# Tuning a minibinder against a YtkA-like domain

The target is a YtkA-like domain-containing protein from unclassified Betaproteobacteria. The site spans strands and loops, mixing methionine, leucine and tyrosine surfaces with acidic side chains.

Target sequence: MVRILPLLLLVVSSPLPAQATQAELRCRLTATDYVYDCSIKLARGGKPLQGLGVTVGADMPSMPMAHALKPVQAKPGKSPGDYEAKLDLEMLGEWAVKLTLRGPVTDQLVLLYDFDERGARPVTRSGKPPRR

Starting 68-residue minibinder: MEELLAQFTPEELEPYYLHMEYLLERKGRDVEVDDVESMREALAIMSPEDRQFFYRNMAMFLRRRARQ

Backbone model:
Amino acid sequence: MVRILPLLLLVVSSPLPAQATQAELRCRLTATDYVYDCSIKLARGGKPLQGLGVTVGADMPSMPMAHALKPVQAKPGKSPGDYEAKLDLEMLGEWAVKLTLRGPVTDQLVLLYDFDERGARPVTRSGKPPRR
Amino acid sequence: MEELLAQFTPEELEPYYLHMEYLLERKGRDVEVDDVESMREALAIMSPEDRQFFYRNMAMFLRRRARQ
């Protein structure tokens, strides 16, 4: 007597590739030392992300938590996907800028930028985590 | 640089010690900076560009402090 077990079709759904949020930060030093006027451009798949609540924080990788900025709320910029924030860094150099997105998109991004008197430039080195 | 350093409290110098260590570690130099003497040694091995950036950063701190 042969019993045939029903074939249980396990549909293993592959996770859909998440559209990565693209972020660009541009900052200009104001007349006040350490204070930058920043614009933030946010997009996914080339489409501007409009209508977000954007919270901007930052800390220095050289001294995490010692000089962390009080988070600020960005304002909508002039164009879709653009946002504006004023950052008071209290020191020049490399900063990990943290973007917390709320609204139509929920996301958290960390951008590594080097701030000086000429503005902010992205740091493009490999970000391998330290071993052990 | 000595006139600049003399205007800092020990507590105000600590962030600069940490940042000097970080910058040098990224360039493969394992240097501890924990006082003014080791800070001078760290500055001496930096590039002219890194030294100048550090001096300007410290001067900017003092200028802002004077306004508060």

The binder's second helix lies along target Pro61, Ser62 and Met63, while its fourth meets target Asp33, Tyr34 and Leu92. All structures and outcomes here are computed, not measured. Each trial edits the parent, the best design so far, and only improvements carry forward.

## 1. Binder position 63

Arg63 forms a salt bridge with target Asp33. Would phenylalanine in its place make the binder better?

Prediction: Probably not; it looks far worse. No reliable bound arrangement emerges, plausibly because a neutral ring cannot replace the charge pairing.

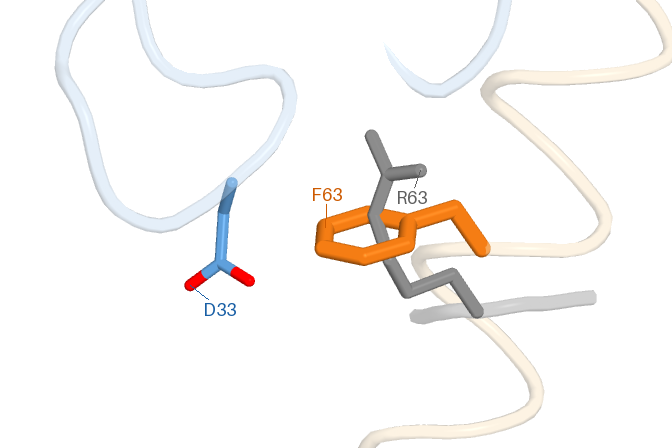
Phenylalanine in place of Arg63 near target Asp33, with the old side chain gray, the new one orange and target residues blue. Only one of the repeated predictions is pictured each time, with dashes for its possible hydrogen bonds; the text counts only contacts that most of the models share.

## 2. Binder position 18

Leu18 rests against target Met63. How would glutamine in its place change the interaction?

Prediction: It would weaken it. The binder's placement becomes uncertain. A polar amide is probably a poorer partner for greasy methionine.

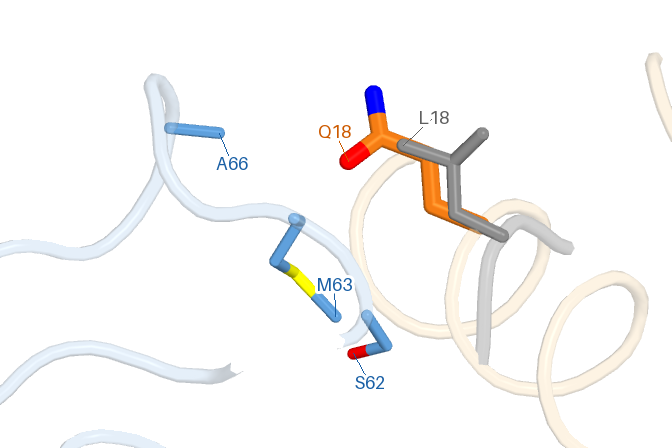
Glutamine in place of Leu18, with target Ser62, Met63 and Ala66.

## 3. Binder position 56

Arg56, on the fourth helix, only grazes target Glu117. Is valine in its place affinity-enhancing, affinity-reducing or neutral?

Prediction: Affinity-enhancing, and the edit is kept. Valine settles against Glu117, perhaps because a compact side chain fits more easily than a long, flexible one.

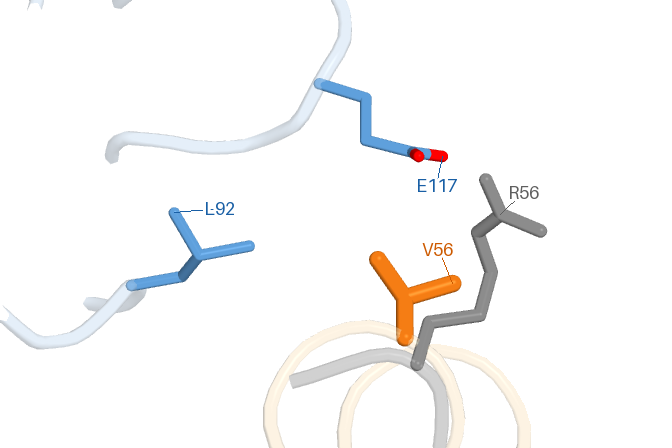
Valine in place of Arg56, with target Leu92 and Glu117.

## 4. Binder position 53

Phe53 lies against target Leu92 and Gly93. Any binding penalty from tyrosine in its place?

Prediction: Yes, a penalty. Tyrosine keeps both contacts and adds hydrogen bonds to those residues' backbone, so the contacts don't explain the loss. Stripping water from the hydroxyl may cost more than the bonds repay.

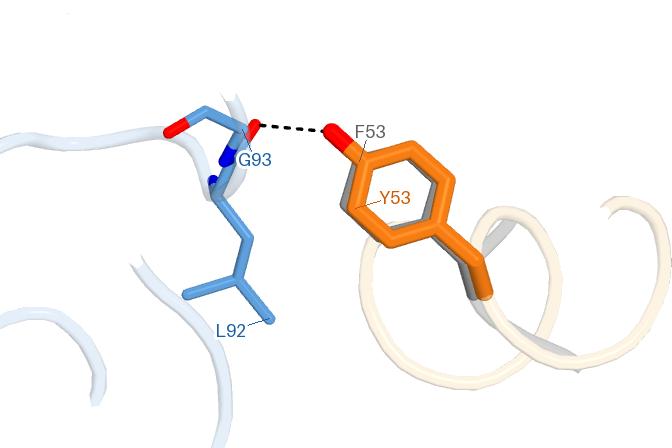
Tyrosine in place of Phe53, with target Leu92 and Gly93.

## 5. Binder position 15

Pro15, on the second helix, touches target Met63 and His67. Would tyrosine in its place improve the binder?

Prediction: Probably not; it looks about unchanged. Tyrosine touches target Met63 and Ala66. Binder Arg26 gains a salt bridge to target Asp114, while binder His19 loses its hold on target Ser62, so the changes may cancel.

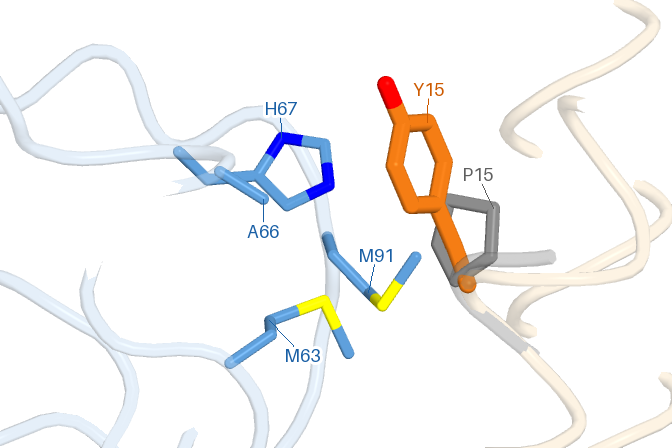
Tyrosine in place of Pro15, with target Met63, Ala66, His67 and Met91.

## 6. Binder position 22

Tyr22 sits against target Pro61, Ser62 and Glu94, hydrogen-bonding to the last. How would lysine in its place change the interaction?

Prediction: It would weaken it greatly, leaving no dependable model of the complex. Although lysine could in principle pair with glutamate, this surface seems to need a broad ring.

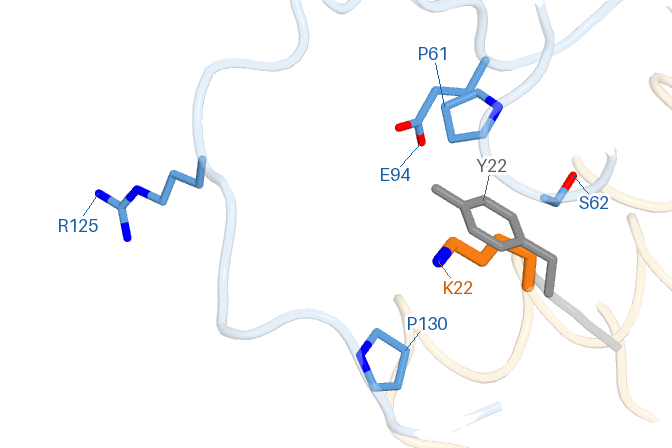
Lysine in place of Tyr22, with target Pro61, Ser62, Glu94, Arg125 and Pro130.

## 7. Binder position 53

The parent's Phe53 covers target Leu92 and Gly93. Does leucine in its place enhance affinity, reduce it or leave it alone?

Prediction: It reduces it. Leucine reaches the same residues, but binder Pro15 loses touch with target His67. The smaller side chain probably fills the space less well than phenylalanine.

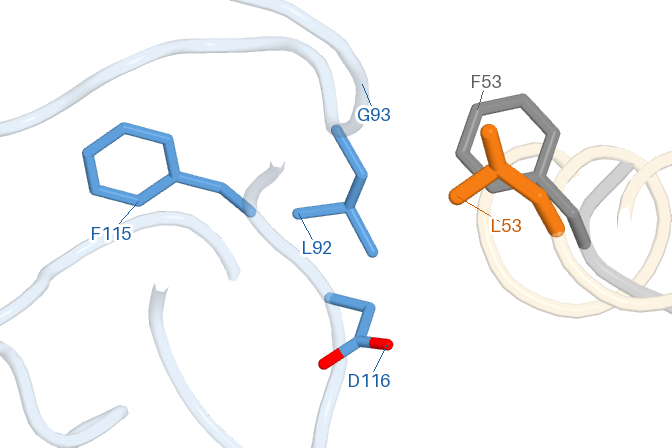
Leucine in place of Phe53, with target Leu92, Gly93, Phe115 and Asp116.

## 8. Binder position 57

Asn57 hydrogen-bonds to target Tyr34 through both backbone and side chain. It also touches target Leu92 and bonds to its backbone. Any penalty from phenylalanine in place of Asn57?

Prediction: Yes, a large one. The binder can no longer be placed with confidence. A bulky ring cannot make the amide's hydrogen bonds and likely crowds the site.

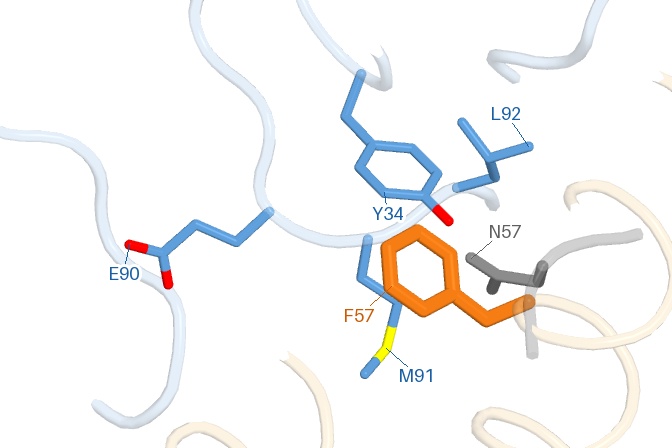
Phenylalanine in place of Asn57, with target Tyr34, Glu90, Met91 and Leu92.

## 9. Binder positions 57 and 63

Asn57 bonds to target Tyr34 and Leu92, and Arg63 pairs with target Asp33. Would aspartate in place of Asn57, plus glutamate in place of Arg63, make the binder better?

Prediction: Probably not; it looks far worse. No convincing complex emerges. The acidic site may repel the added negative charges, though neither edit can be blamed alone.

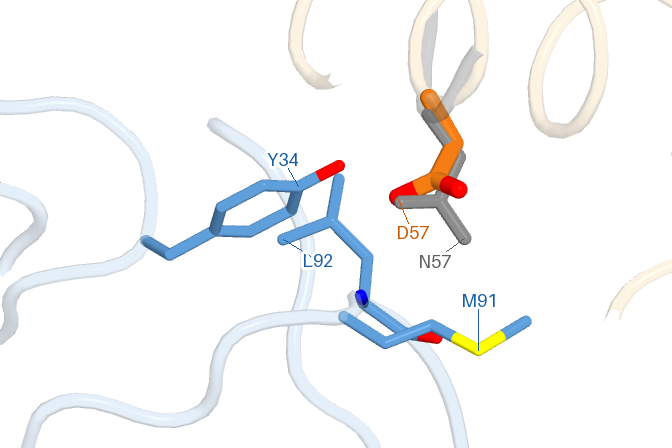
Aspartate in place of Asn57, laid onto the parent's pose, with target Tyr34, Met91 and Leu92.

## 10. Binder position 16

Tyr16 leans on target Met91. How would histidine in its place change the interaction?

Prediction: It would strengthen it, and the edit carries forward. Histidine keeps the Met91 contact. Binder His19 now reaches target Met60, binder Arg26 pairs with target Asp114, and binder Phe53 meets target Asp116. Lost are Pro15's contact with target His67 and His19's hydrogen bond to target Ser62. The smaller ring may let the whole binder seat better.

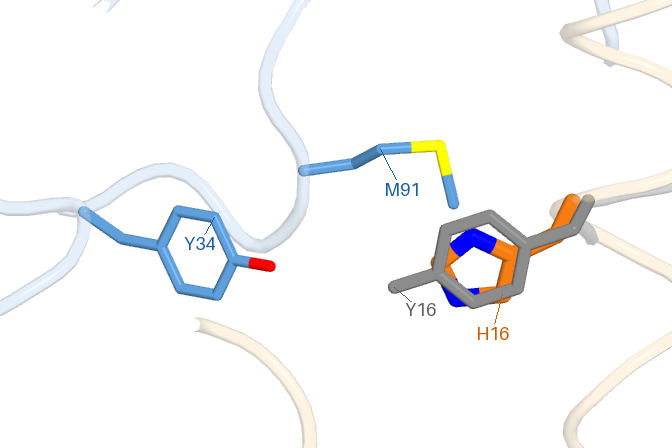
Histidine in place of Tyr16, with target Tyr34 and Met91.

## 11. Binder position 56

Val56 rests on target Glu117. Is arginine in its place, restoring the starting residue, affinity-enhancing, affinity-reducing or neutral?

Prediction: Strongly affinity-reducing. Arginine keeps the contact and even forms a salt bridge with Glu117, but binder Phe53 parts from target Asp116. As in trial 3, compact fit seems to matter more than charge.

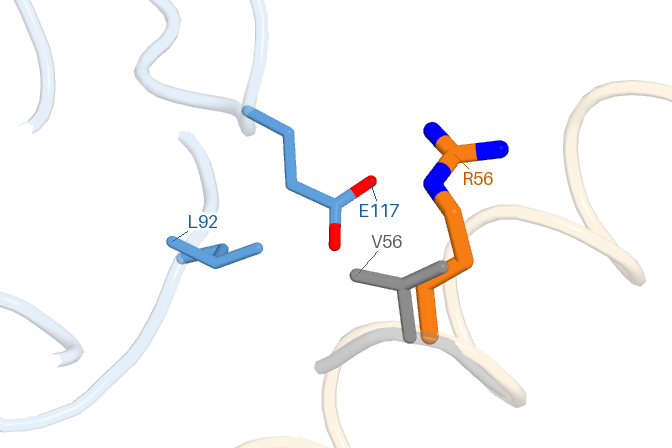
Arginine in place of Val56, with target Leu92 and Glu117.

## 12. Binder positions 26 and 27

Arg26 forms salt bridges with target Glu94 and Asp114 and brushes the target's like-charged Arg125. Binder Lys27 has no lasting target contact. Any penalty from lysine in place of Arg26 with arginine in place of Lys27?

Prediction: Yes, a penalty. Lys26 keeps only the Glu94 bridge, Arg27 finds no steady partner, and binder Phe53 leaves target Asp116. The lost contacts may be responsible, but the edits aren't tested separately.

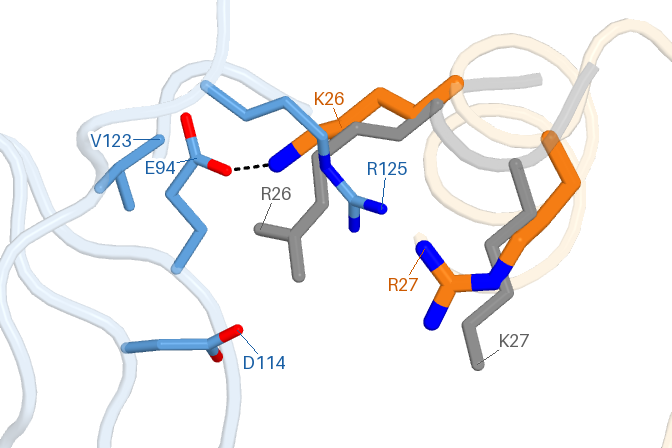
Lysine in place of Arg26 and arginine in place of Lys27, with target Glu94, Asp114, Val123 and Arg125.

## 13. Binder position 18

Leu18 still contacts target Met63. Would tyrosine in its place make the binder better?

Prediction: Probably not; it looks far worse. Tyrosine keeps Met63 and both touches and hydrogen-bonds to target Arg132. These contacts don't account for the drop.

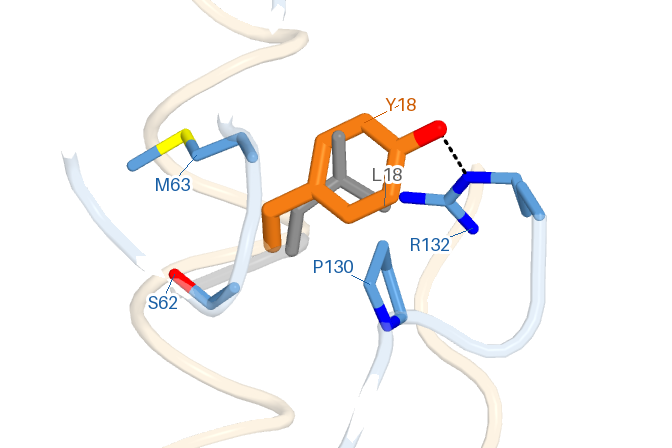
Tyrosine in place of Leu18, with target Ser62, Met63, Pro130 and Arg132.

## 14. Binder positions 19 and 22

His19 touches target Met60 and Met91 and hydrogen-bonds to target Leu92's backbone. Tyr22 covers target Pro61, Ser62 and Glu94. How would asparagine in place of His19, with tryptophan in place of Tyr22, change the interaction?

Prediction: They would strengthen it, and both are kept. Asn19 retains the backbone bond and now touches target Met63. Trp22 preserves tyrosine's contacts, including the Glu94 hydrogen bond, and binder Arg64 gains a salt bridge to target Glu90. A larger ring beside a smaller neighbor may fit better, but neither edit can be credited alone.

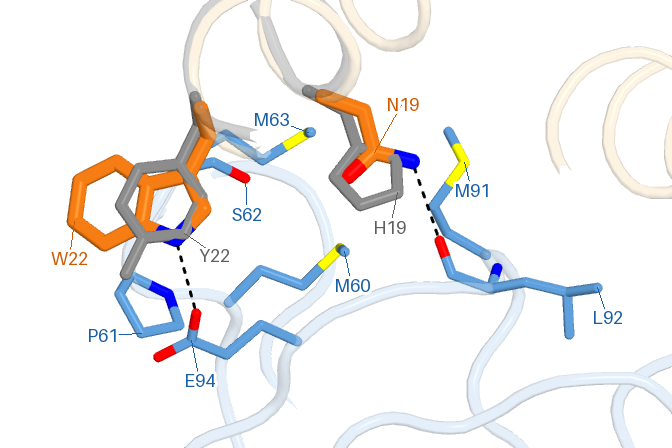
Asparagine in place of His19 and tryptophan in place of Tyr22, with target Met60 through Met63, Met91, Leu92 and Glu94.

## 15. Binder position 18

In the new parent, Leu18 remains against target Met63. Is tyrosine in its place affinity-enhancing, affinity-reducing or neutral?

Prediction: Roughly neutral, so leucine stays. Tyrosine touches target Met63 and Pro64, while binder Asn19 loses Met63. The contrast with trial 13 suggests that this edit's cost depends on its neighbors along the helix.

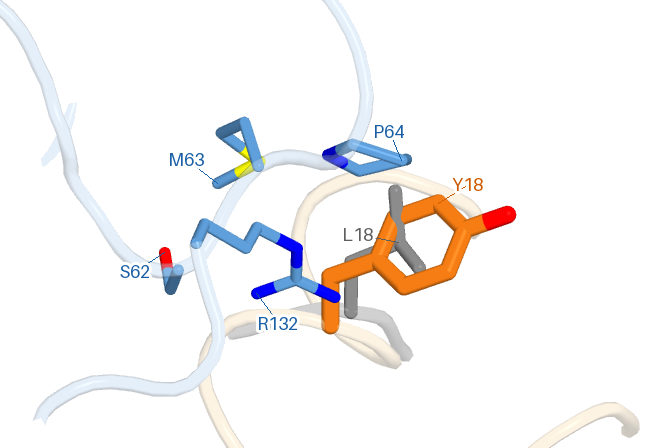
Tyrosine in place of Leu18, with target Ser62, Met63, Pro64 and Arg132.

## 16. Binder position 23

Leu23, on the second helix, makes no consistent target contact. Any binding penalty from arginine in its place?

Prediction: None, and no bonus either. Arg23 pairs with target Asp114, and binder Glu25 with target Lys128. Binder Arg26 gives up target Asp114 and Val123 for a hydrogen bond to target Arg125's backbone. This looks like an even exchange of partners.

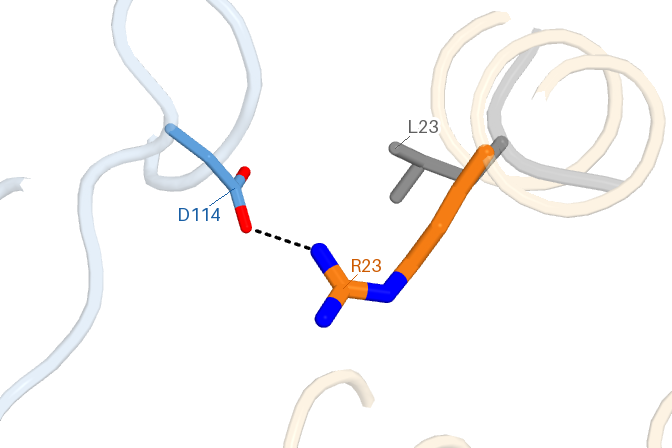
Arginine in place of Leu23, with target Asp114.

## 17. Binder position 26

Arg26 bridges target Glu94 and Asp114 and touches target Val123. Would glutamine in its place improve the binder?

Prediction: Probably not; it looks about the same, so arginine stays. Glutamine trades those contacts for a hydrogen bond to target Arg125. That bond, and removing a positive charge near Arg125, may offset the lost salt bridges.

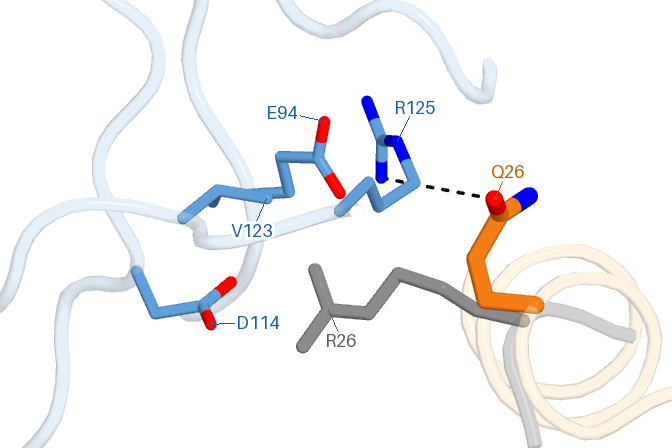
Glutamine in place of Arg26, with target Glu94, Asp114, Val123 and Arg125.

## What this target wants

The best design comes from trial 14 and is predicted to be far better than the start. It carries histidine in place of Tyr16, asparagine in place of His19, tryptophan in place of Tyr22 and valine in place of Arg56.

Final sequence: MEELLAQFTPEELEPHYLNMEWLLERKGRDVEVDDVESMREALAIMSPEDRQFFYVNMAMFLRRRARQ

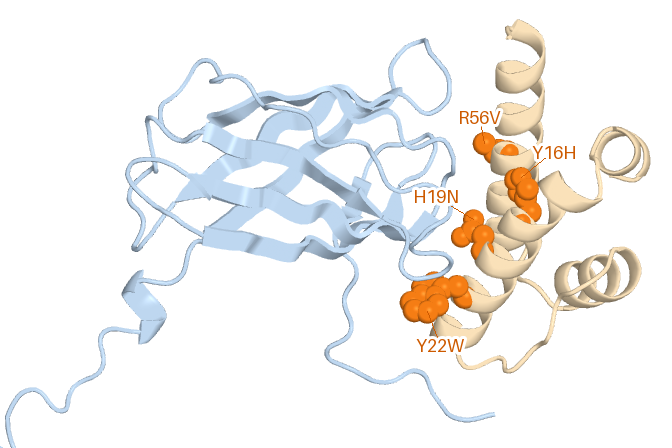
The final complex, with the target pale blue, the binder pale orange and side chains that differ from the start as orange spheres.

On the binder's fourth helix, the predictions favor phenylalanine at 53, compact valine at 56 and a small hydrogen-bonding amide at 57. Binder Met60 and Phe61, never edited, cover target Tyr34, while arginines at 63, 64 and 67 meet target Asp33, Asp88 and Glu90.

On the second helix, they favor histidine at 16 and leucine at 18 against the target's methionines, plus asparagine at 19 together with a broad, hydrogen-bonding ring at 22. Positions 15 and 23 show some tolerance, and 26 accepts arginine or glutamine.

The predictions argue against a bulky ring at 57, losing the positive charge at 63, making both positions acidic, or placing lysine at 22. They also caution against chasing extra polar contacts: tyrosine at 53 and arginine at 56 both add them and still fare worse.